Interviewer: Let's begin with the surface the binder covers. What is it like, and on which protein? The target's sequence is: MPSTISNSLLWIFEPLENDETFIPRKMFGADVAYVHGEQCLAVIDRDAPWDGLLVCTSREHHASLMGEMPVLRPHPVLGKWLYLPQSEAEFESVARHLTARVLAGDPRIGVEPKPRKPRKPRQPGK

Designer: It is an MmcQ/YjbR family DNA-binding protein from Pandoraea. The binder lies across strands and loops that expose greasy residues, including a phenylalanine and a tryptophan, with arginines and lysines around them. Everything said here about binding is computed inference, not observation.

Interviewer: And the binder it starts from, our first reference, is: DYYYVFRLFERYIQSFLRIMRRAGASEAQIRFIIAMYHDFMEELMELLEEKGIEIDGENDEEIIDVLLENEDIRELIEAFFALLLDILDDVENQ

This is the structural model for those sequences.
Amino acid sequence: MPSTISNSLLWIFEPLENDETFIPRKMFGADVAYVHGEQCLAVIDRDAPWDGLLVCTSREHHASLMGEMPVLRPHPVLGKWLYLPQSEAEFESVARHLTARVLAGDPRIGVEPKPRKPRKPRQPGK
Amino acid sequence: DYYYVFRLFERYIQSFLRIMRRAGASEAQIRFIIAMYHDFMEELMELLEEKGIEIDGENDEEIIDVLLENEDIRELIEAFFALLLDILDDVENQ
């Protein structure tokens, strides 16, 4: 079996690829984008009710982000994050808007990784 | 070949799920964690085979030491448990 089966939503990360801080990671059926040392976005292309784009954020930013992009909703399991369902008619336009916000360093998008692995590739003695 | 790695993580996830249920996690949250765990184990096993990692014996600490020597494997494991802890934190505060 191919070990690198691609996520059909990886096109969302294409604008991020020109940023030298961009680090993609595969994680548990999702692909995650780290930009400027923070975990910013994740895309999921599995047969689950959660297909789409996750915006890595905190609850204090929900009202502002949802006011700007009303199709976003709190993720039903990872409730600190916002979720853009792949089924939304505006999916592509909102996804492109979000990547533009990430590149601009929007402080509402991006969380510190736990543990802080994208900047520290190892954690010895753990 | 990787049976003891599988058994190690099965014990960890079962303990974590018990904690989640006691904290009031919904059945949807539990199913999401189980699906995520399944994907994690699949990715871990693929990575172990790709890297040619050898696991000799069944001692938990020795297995963990071997796994954590490889940067890619360590990052995968740590990312998975960081997500589990984020879900637990969300459940405990809701």

Designer: It is a small helical protein that meets the target mostly through helices 2 and 4. In the model, the target's Phe28 sits among Met36, Phe40, Leu76, Ala79, Phe80 and Leu83 of the binder. Binder Phe32 covers the target's Trp50, His75 and Val77, while Asp39 and Asp90 form salt bridges with the target's Arg46 and Arg59.

Interviewer: The first mutation is E43Q, on helix 2. What does the glutamate do there?

Designer: Glu43 hydrogen-bonds to the backbone of the target's Phe28 and Gly29 and lies against Phe28. With glutamine, the design is a poorer predicted binder, and the model gives no placement firm enough to read contacts from. Glutamine is similar in size and still polar, so the lost negative charge is the likely reason.

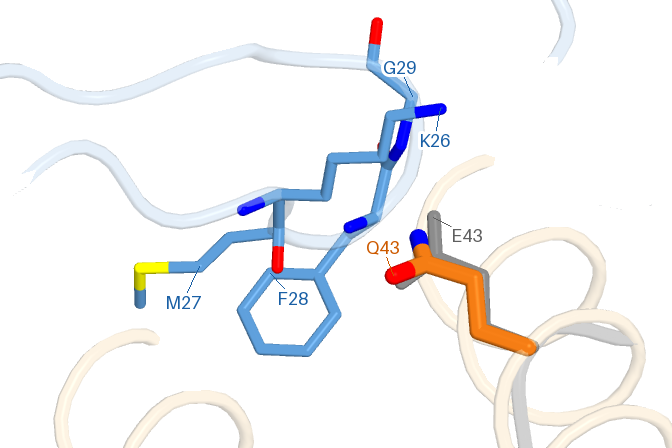
E43Q in close-up, with the old side chain gray, the new one orange and the target's Lys26, Met27, Phe28 and Gly29 blue, laid onto the earlier design's pose. In every panel, a dashed line is a polar contact in that particular model; the text goes by what most predictions agree on, which may be fewer bonds.

Interviewer: Next comes E78Y, on helix 4. Does Glu78 touch anything?

Designer: Nothing steadily. Tyrosine brings a large aromatic ring and removes a negative charge. The variant scores below the reference, again without a dependable pose. With no contact before and none readable after, the model doesn't explain the drop.

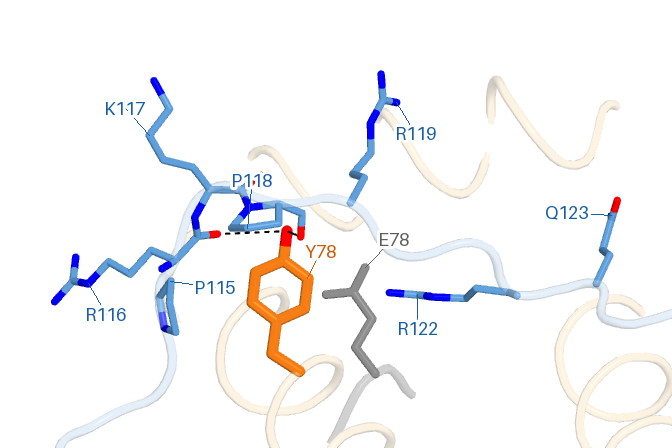
E78Y in close-up, with the target's Pro115, Arg116, Lys117, Pro118, Arg119, Arg122 and Gln123.

Interviewer: E71R is also on helix 4, and it swaps a negative charge for a positive one. What is at stake?

Designer: Glu71 has no steady partner on the target, though the target's basic tail is nearby. The arginine variant is a poorer predicted binder, and its binding mode is left unresolved. Repulsion between the new positive charge and that tail is a plausible reason.

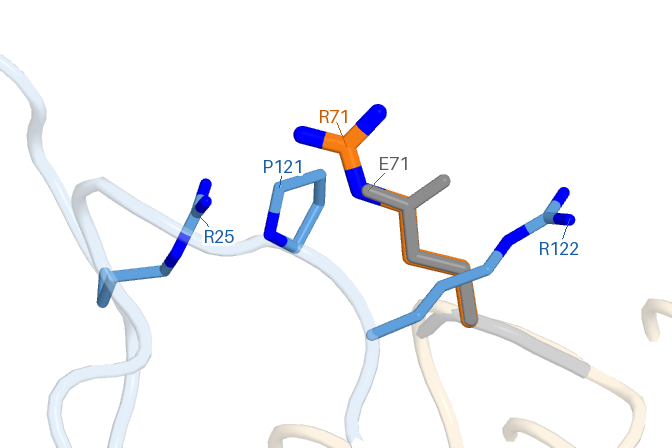
E71R in close-up, laid onto the earlier design's pose, with the target's Arg25, Pro121 and Arg122.

Interviewer: Now three mutations together: F32H/E78R/F80L. What do the original residues contribute?

Designer: Phe32, on helix 2, covers the target's Trp50, His75 and Val77. On helix 4, Phe80 rests on Phe28, while Glu78 is free of steady contacts. The triple variant scores below the reference, and no reliable pose emerges. Histidine is more polar than phenylalanine and may suit that greasy patch less well, but the round can't divide the blame among the three.

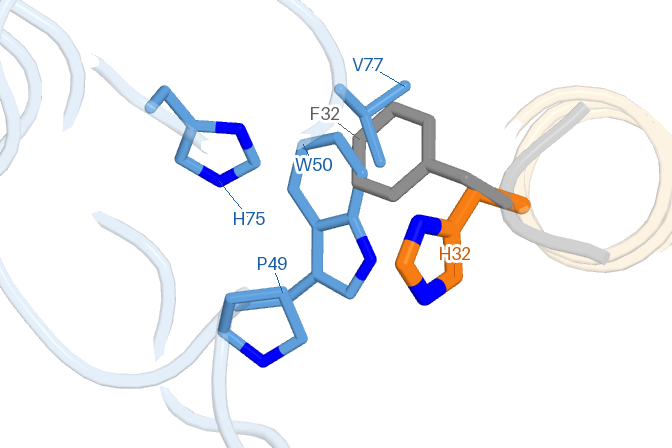
F32H in close-up, with the target's Pro49, Trp50, His75 and Val77.

Interviewer: Position 32 changes again in F32L/M36Y/A79W. What surrounds the other two residues?

Designer: Met36 on helix 2 and Ala79 on helix 4 both lie against the target's Phe28, so this round alters two parts of the interface. The result is a poorer predicted binder whose docking stays uncertain. Tryptophan is far bulkier than alanine and may crowd Phe28, though that is only one of three candidate causes.

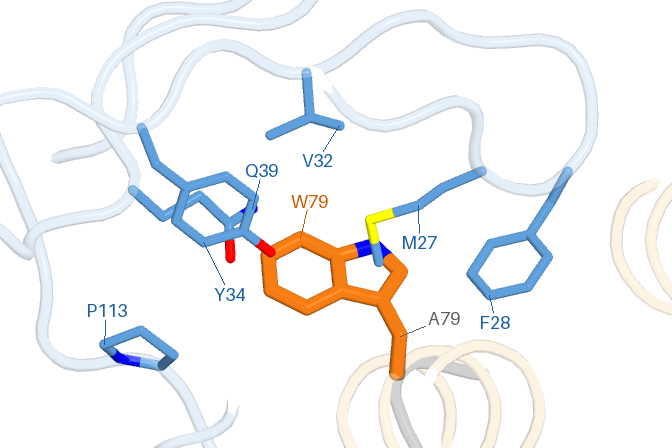
A79W in close-up, laid onto the earlier design's pose, with the target's Met27, Phe28, Val32, Tyr34, Gln39 and Pro113.

Interviewer: What about F32L by itself?

Designer: This isolates the loss of the ring over Trp50, His75 and Val77. Leucine is still greasy, but it is smaller and not aromatic. Even alone, it scores below the reference, and the model finds no pose it can trust. The likely reason is that leucine covers less of the patch than the flat ring does.

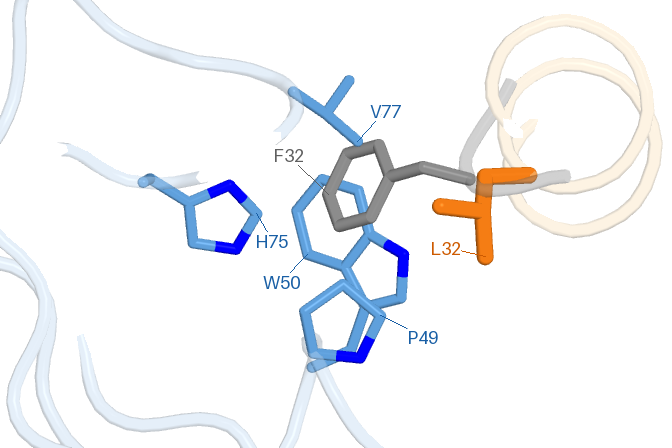
F32L in close-up, with the target's Pro49, Trp50, His75 and Val77.

Interviewer: Then methionine at the same place, in F32M/A82S/L83F. What do the helix 4 residues do?

Designer: Leu83 packs against the target's Phe28, and Ala82 makes no lasting contact. The combination is a poorer predicted binder, with no settled arrangement to inspect. Methionine is long and greasy but lacks a ring, which would fit a need for aromaticity at 32. The other two mutations could also contribute.

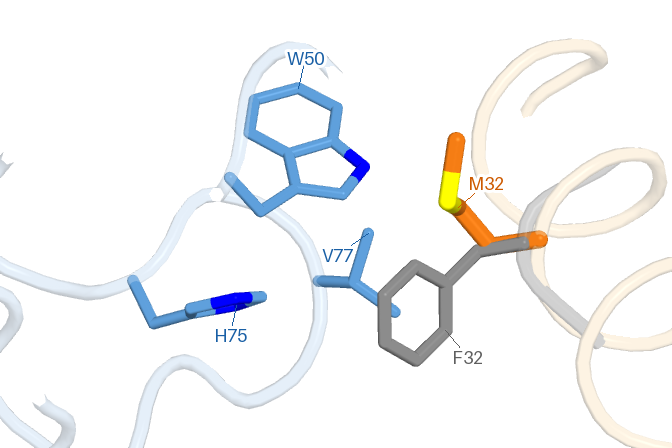
F32M in close-up, laid onto the earlier design's pose, with the target's Trp50, His75 and Val77.

Interviewer: R74T removes a positive charge from helix 4. Does the arginine have a partner?

Designer: No, Arg74 makes no steady contact with the target. The variant scores level with the reference, which therefore stays as it is. Threonine manages only a fleeting touch on the target's Arg119. With so little contact on either side of the swap, a near-neutral result is unsurprising.

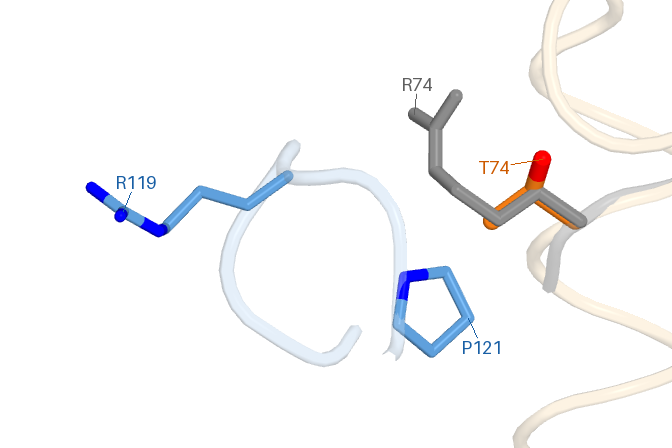
R74T in close-up, with the old binder laid onto the new pose and the target's Arg119 and Pro121.

Interviewer: The neighbouring mutation is E75L. What would leucine replace?

Designer: Glu75 lies along the target's Lys117, an acid beside a base. Leucine makes the design a poorer predicted binder, and its pose can't be pinned down. Losing a negative charge next to a lysine is the simplest explanation.

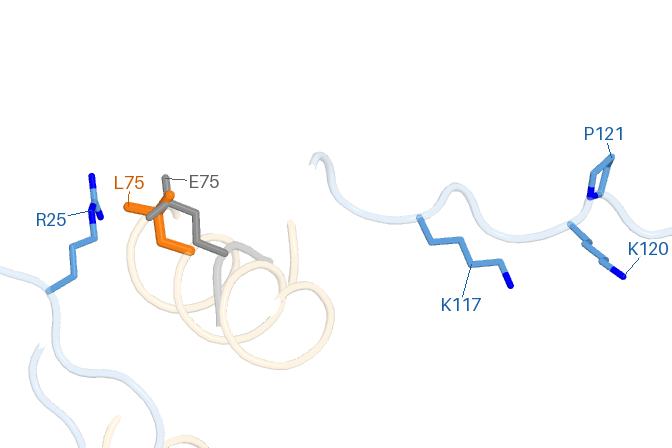
E75L in close-up, with the target's Arg25, Lys117, Lys120 and Pro121.

Interviewer: L76K puts a charge where there was a greasy side chain. Isn't Leu76 part of the group around Phe28?

Designer: It is, packing against that ring from helix 4. The lysine variant scores above the reference and replaces it, so Lys76 is carried forward. Lys76 still packs on Phe28, so the contacts alone don't account for the gain. Perhaps its long carbon chain covers the ring while its charged end stays in water.

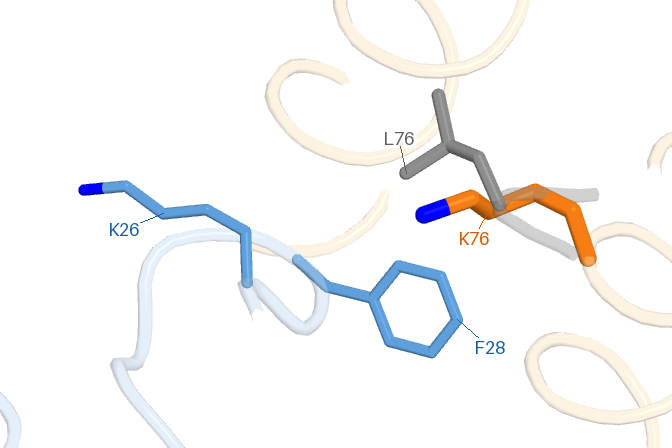
L76K in close-up, with the target's Lys26 and Phe28.

Interviewer: On that new reference, the next set is E75K/F80M/D90E. What do these residues touch now?

Designer: All three are on helix 4. Glu75 makes slight contact with the target's Arg25, Phe80 packs on Phe28, and Asp90 holds a salt bridge to Arg59. Together the mutations give a far poorer predicted binder, with no pose to rely on. Lysine at 75 would face a basic neighbourhood, a likely problem, but the shares of the three can't be separated.

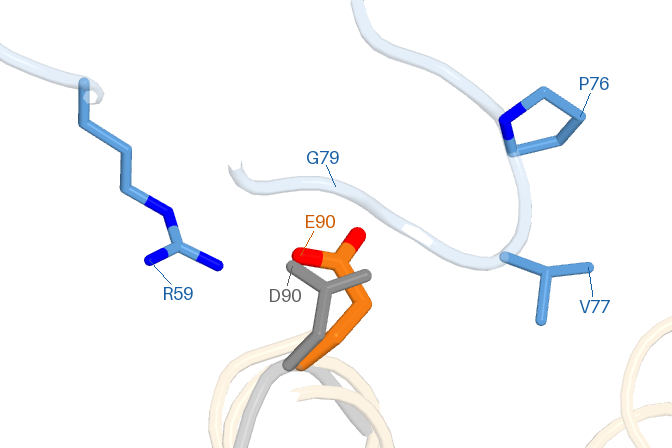
D90E in close-up, laid onto the earlier design's pose, with the target's Arg59, Pro76, Val77 and Gly79.

Interviewer: F32V/E71R/E75R changes one greasy residue and two acids. What does each hold?

Designer: In this reference, Phe32 covers the target's Trp50, His75, Val77 and Leu78. Glu71 now forms a salt bridge with Arg119, and Glu75 lightly touches Arg25. The triple variant scores far below the reference, and the model can't place it with confidence. Two new arginines facing target arginines should repel them, while valine is much smaller than phenylalanine; either could matter.

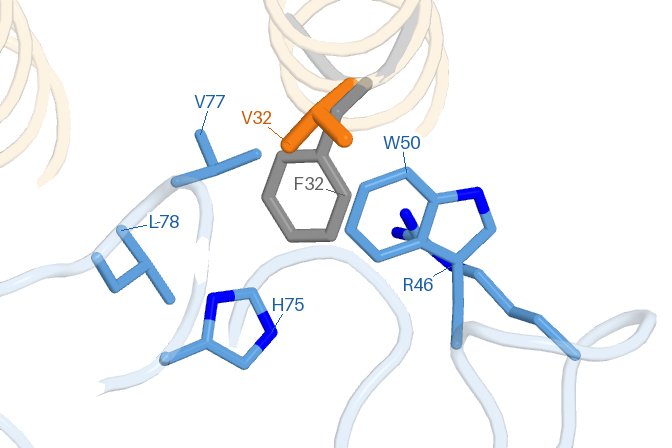
F32V in close-up, laid onto the earlier design's pose, with the target's Arg46, Trp50, His75, Val77 and Leu78.

Interviewer: D90R tests one charge on its own. What is Asp90 doing?

Designer: It keeps its salt bridge with the target's Arg59. Reversing the charge makes a far poorer predicted binder, and no convincing pose remains. Arginine facing arginine replaces attraction with repulsion, which is probably the reason.

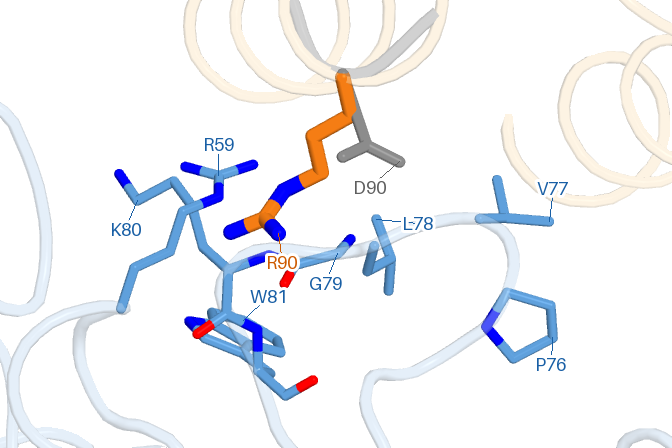
D90R in close-up, laid onto the earlier design's pose, with the target's Arg59, Val77, Gly79, Trp81 and neighbouring residues.

Interviewer: One residue earlier there is D89E, which keeps the charge and lengthens the side chain. Does Asp89 reach the target?

Designer: Not steadily. Even so, the variant is a better predicted binder and becomes the reference, now carrying Lys76 and Glu89. Glu89 has no steady contact either, but the whole pose shifts. The listed contacts don't explain the gain.

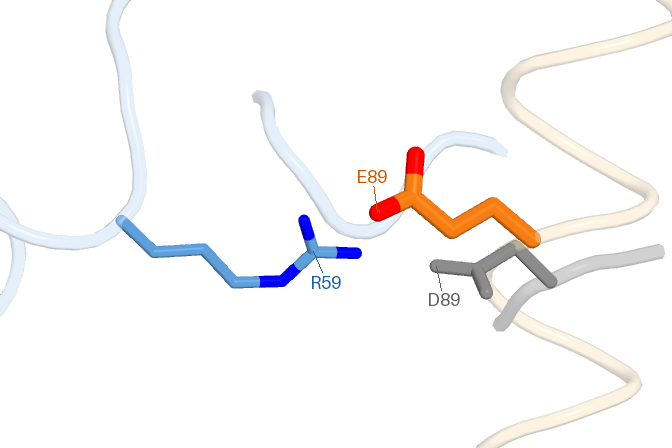
D89E in close-up, with the target's Arg59.

Interviewer: I73A/E78Y/A79D covers three helix 4 positions. What are they touching in the shifted pose?

Designer: Ile73 touches nothing steadily, Glu78 packs on the target's Pro115, and Ala79 packs on Phe28. The triple variant scores below the reference. Its pose shifts: Asp79 lies against Met27 and Phe28, Tyr78 has no steady contact, and Lys76 loses its hold on Phe28. A charged aspartate is a poor match for greasy neighbours, though the other mutations may share in the loss.

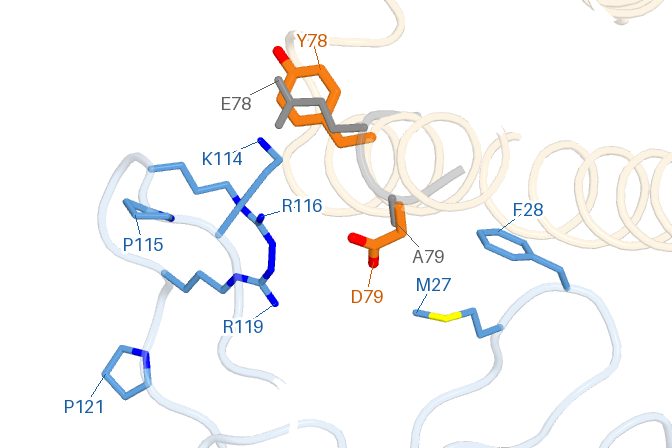
A79D and E78Y in close-up, with the target's Met27, Phe28, Pro115, Arg116, Arg119 and nearby residues.

Interviewer: E78Y appears again in I64L/E78Y/A82D. What do the old residues offer?

Designer: Ile64, on helix 3, makes no steady contact. Glu78 packs on Pro115 and Ala82 on Lys114. This variant is about equal to the reference as a predicted binder, so nothing is carried forward. The pose shifts and new contacts appear: Leu64 on Pro121, Tyr78 on Arg116 with a hydrogen bond to the backbone of Lys117, and Asp82 in a salt bridge with Arg116. They bring no net predicted gain, and the contacts don't show what offsets them.

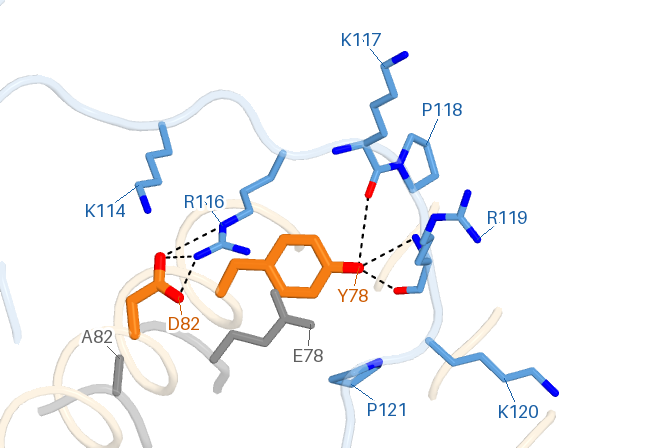
E78Y and A82D in close-up, with the target's Lys114, Arg116, Lys117, Pro118, Arg119, Lys120 and Pro121.

Interviewer: A28L/A82D/D90T gives up the aspartate at 90. What is there beforehand?

Designer: Asp90 has its salt bridge with Arg59 and a hydrogen bond to the backbone of Gly79. Ala82 packs on Lys114, and Ala28, on helix 2, has no steady contact. The combination scores far above the reference and replaces it, so Leu28, Asp82 and Thr90 are carried forward. In the shifted pose, Leu28 packs on the target's Pro49 and Trp50. Thr90 packs on Val77 and Gly79 and hydrogen-bonds to their backbone, while Asp82 has no steady contact. Gln29, itself unchanged, gains packing on Trp50 and Val77 and a hydrogen bond to the backbone of Pro76. Extra greasy cover from Leu28 is a plausible contributor, but the three mutations aren't separated.

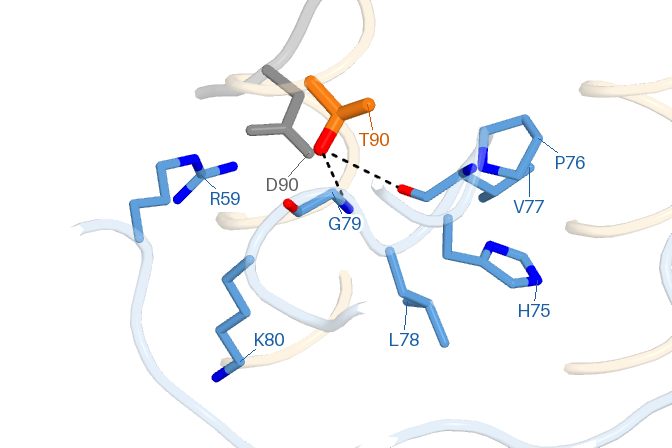
D90T in close-up, with the target's Arg59, Pro76, Val77, Gly79 and neighbouring residues.

Interviewer: If leucine sits on a tryptophan there, what about an aromatic ring, L28F?

Designer: Leu28 starts from its packing on Pro49 and Trp50. Phenylalanine is a poorer predicted binder, even though it packs on the same two residues. Around it, Gln29 loses its packing on Trp50 and Val77, and Phe32 loses contact with Ile44. The bulkier ring probably disturbs its neighbours.

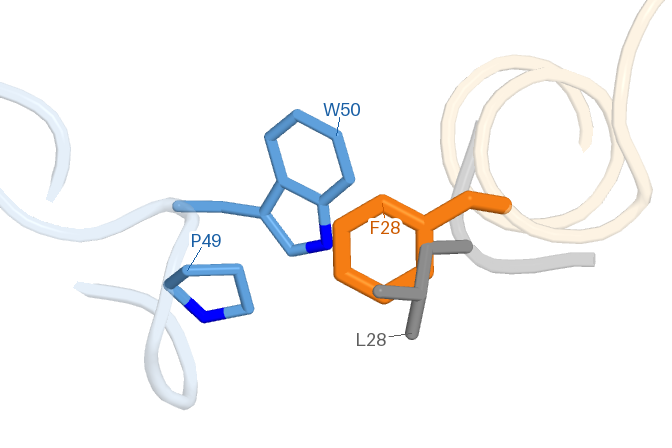
L28F in close-up, with the target's Pro49 and Trp50.

Interviewer: And E69K, on helix 3?

Designer: Glu69 makes no steady contact with the target, and neither does the lysine that replaces it. Still, the variant scores below the reference. Another positive charge near a basic target may be unfavourable at a distance, but no contact demonstrates it.

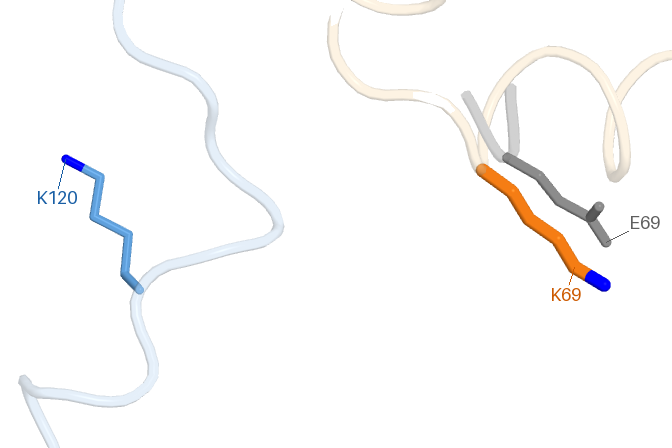
E69K in close-up, with the target's Lys120.

Interviewer: So which design stands at the end?

Designer: The reference with A28L, L76K, A82D, D89E and D90T, which is a far better predicted binder than the starting design. Its sequence is: DYYYVFRLFERYIQSFLRIMRRAGASELQIRFIIAMYHDFMEELMELLEEKGIEIDGENDEEIIDVLLENEDIREKIEAFFDLLLDILETVENQ

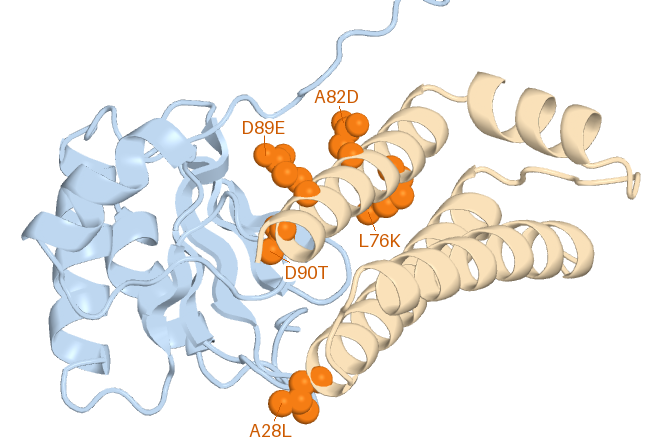
The whole final complex, with the target pale blue, the binder pale orange and the side chains that differ from the start shown as orange spheres.

Interviewer: What, then, does this target want from a binder?

Designer: The predictions favor three things. The first is a greasy cover over the target's Trp50, His75, Val77 and Leu78. Phenylalanine at 32 is the clearest case: leucine alone scores lower there, and histidine, methionine and valine all appear in poorer combinations. Beside it, leucine at 28 is favored over phenylalanine, so more bulk isn't always better.

The second is a close fit around the target's Phe28. Met36, Phe40, Ala79, Phe80 and Leu83 surround it, and lysine is favored over leucine at 76. Both larger and charged replacements for Ala79 occur in poorer variants, though never alone, so keeping it small and uncharged is a cautious lesson.

The third is well-placed acids and hydrogen bonds. Glu43 looks important at the backbone of Phe28 and Gly29, and Asp39 pairs with Arg46. In the final model, Asp86 and Glu89 form salt bridges with Arg59, while Thr90 bonds to the backbone of Val77 and Gly79. That may be why position 90 can do without its own acid, though threonine there was never tested alone.

What to avoid, above all, is positive charge in place of the acids facing the target's basic regions. Arginine at 71 or 90 is unfavorable even as a single mutation, and lysine at 69 also scores lower. Lysine at 76 shows that this isn't a ban on every positive charge: position matters. Glu75 also appears worth keeping, since leucine there scores lower.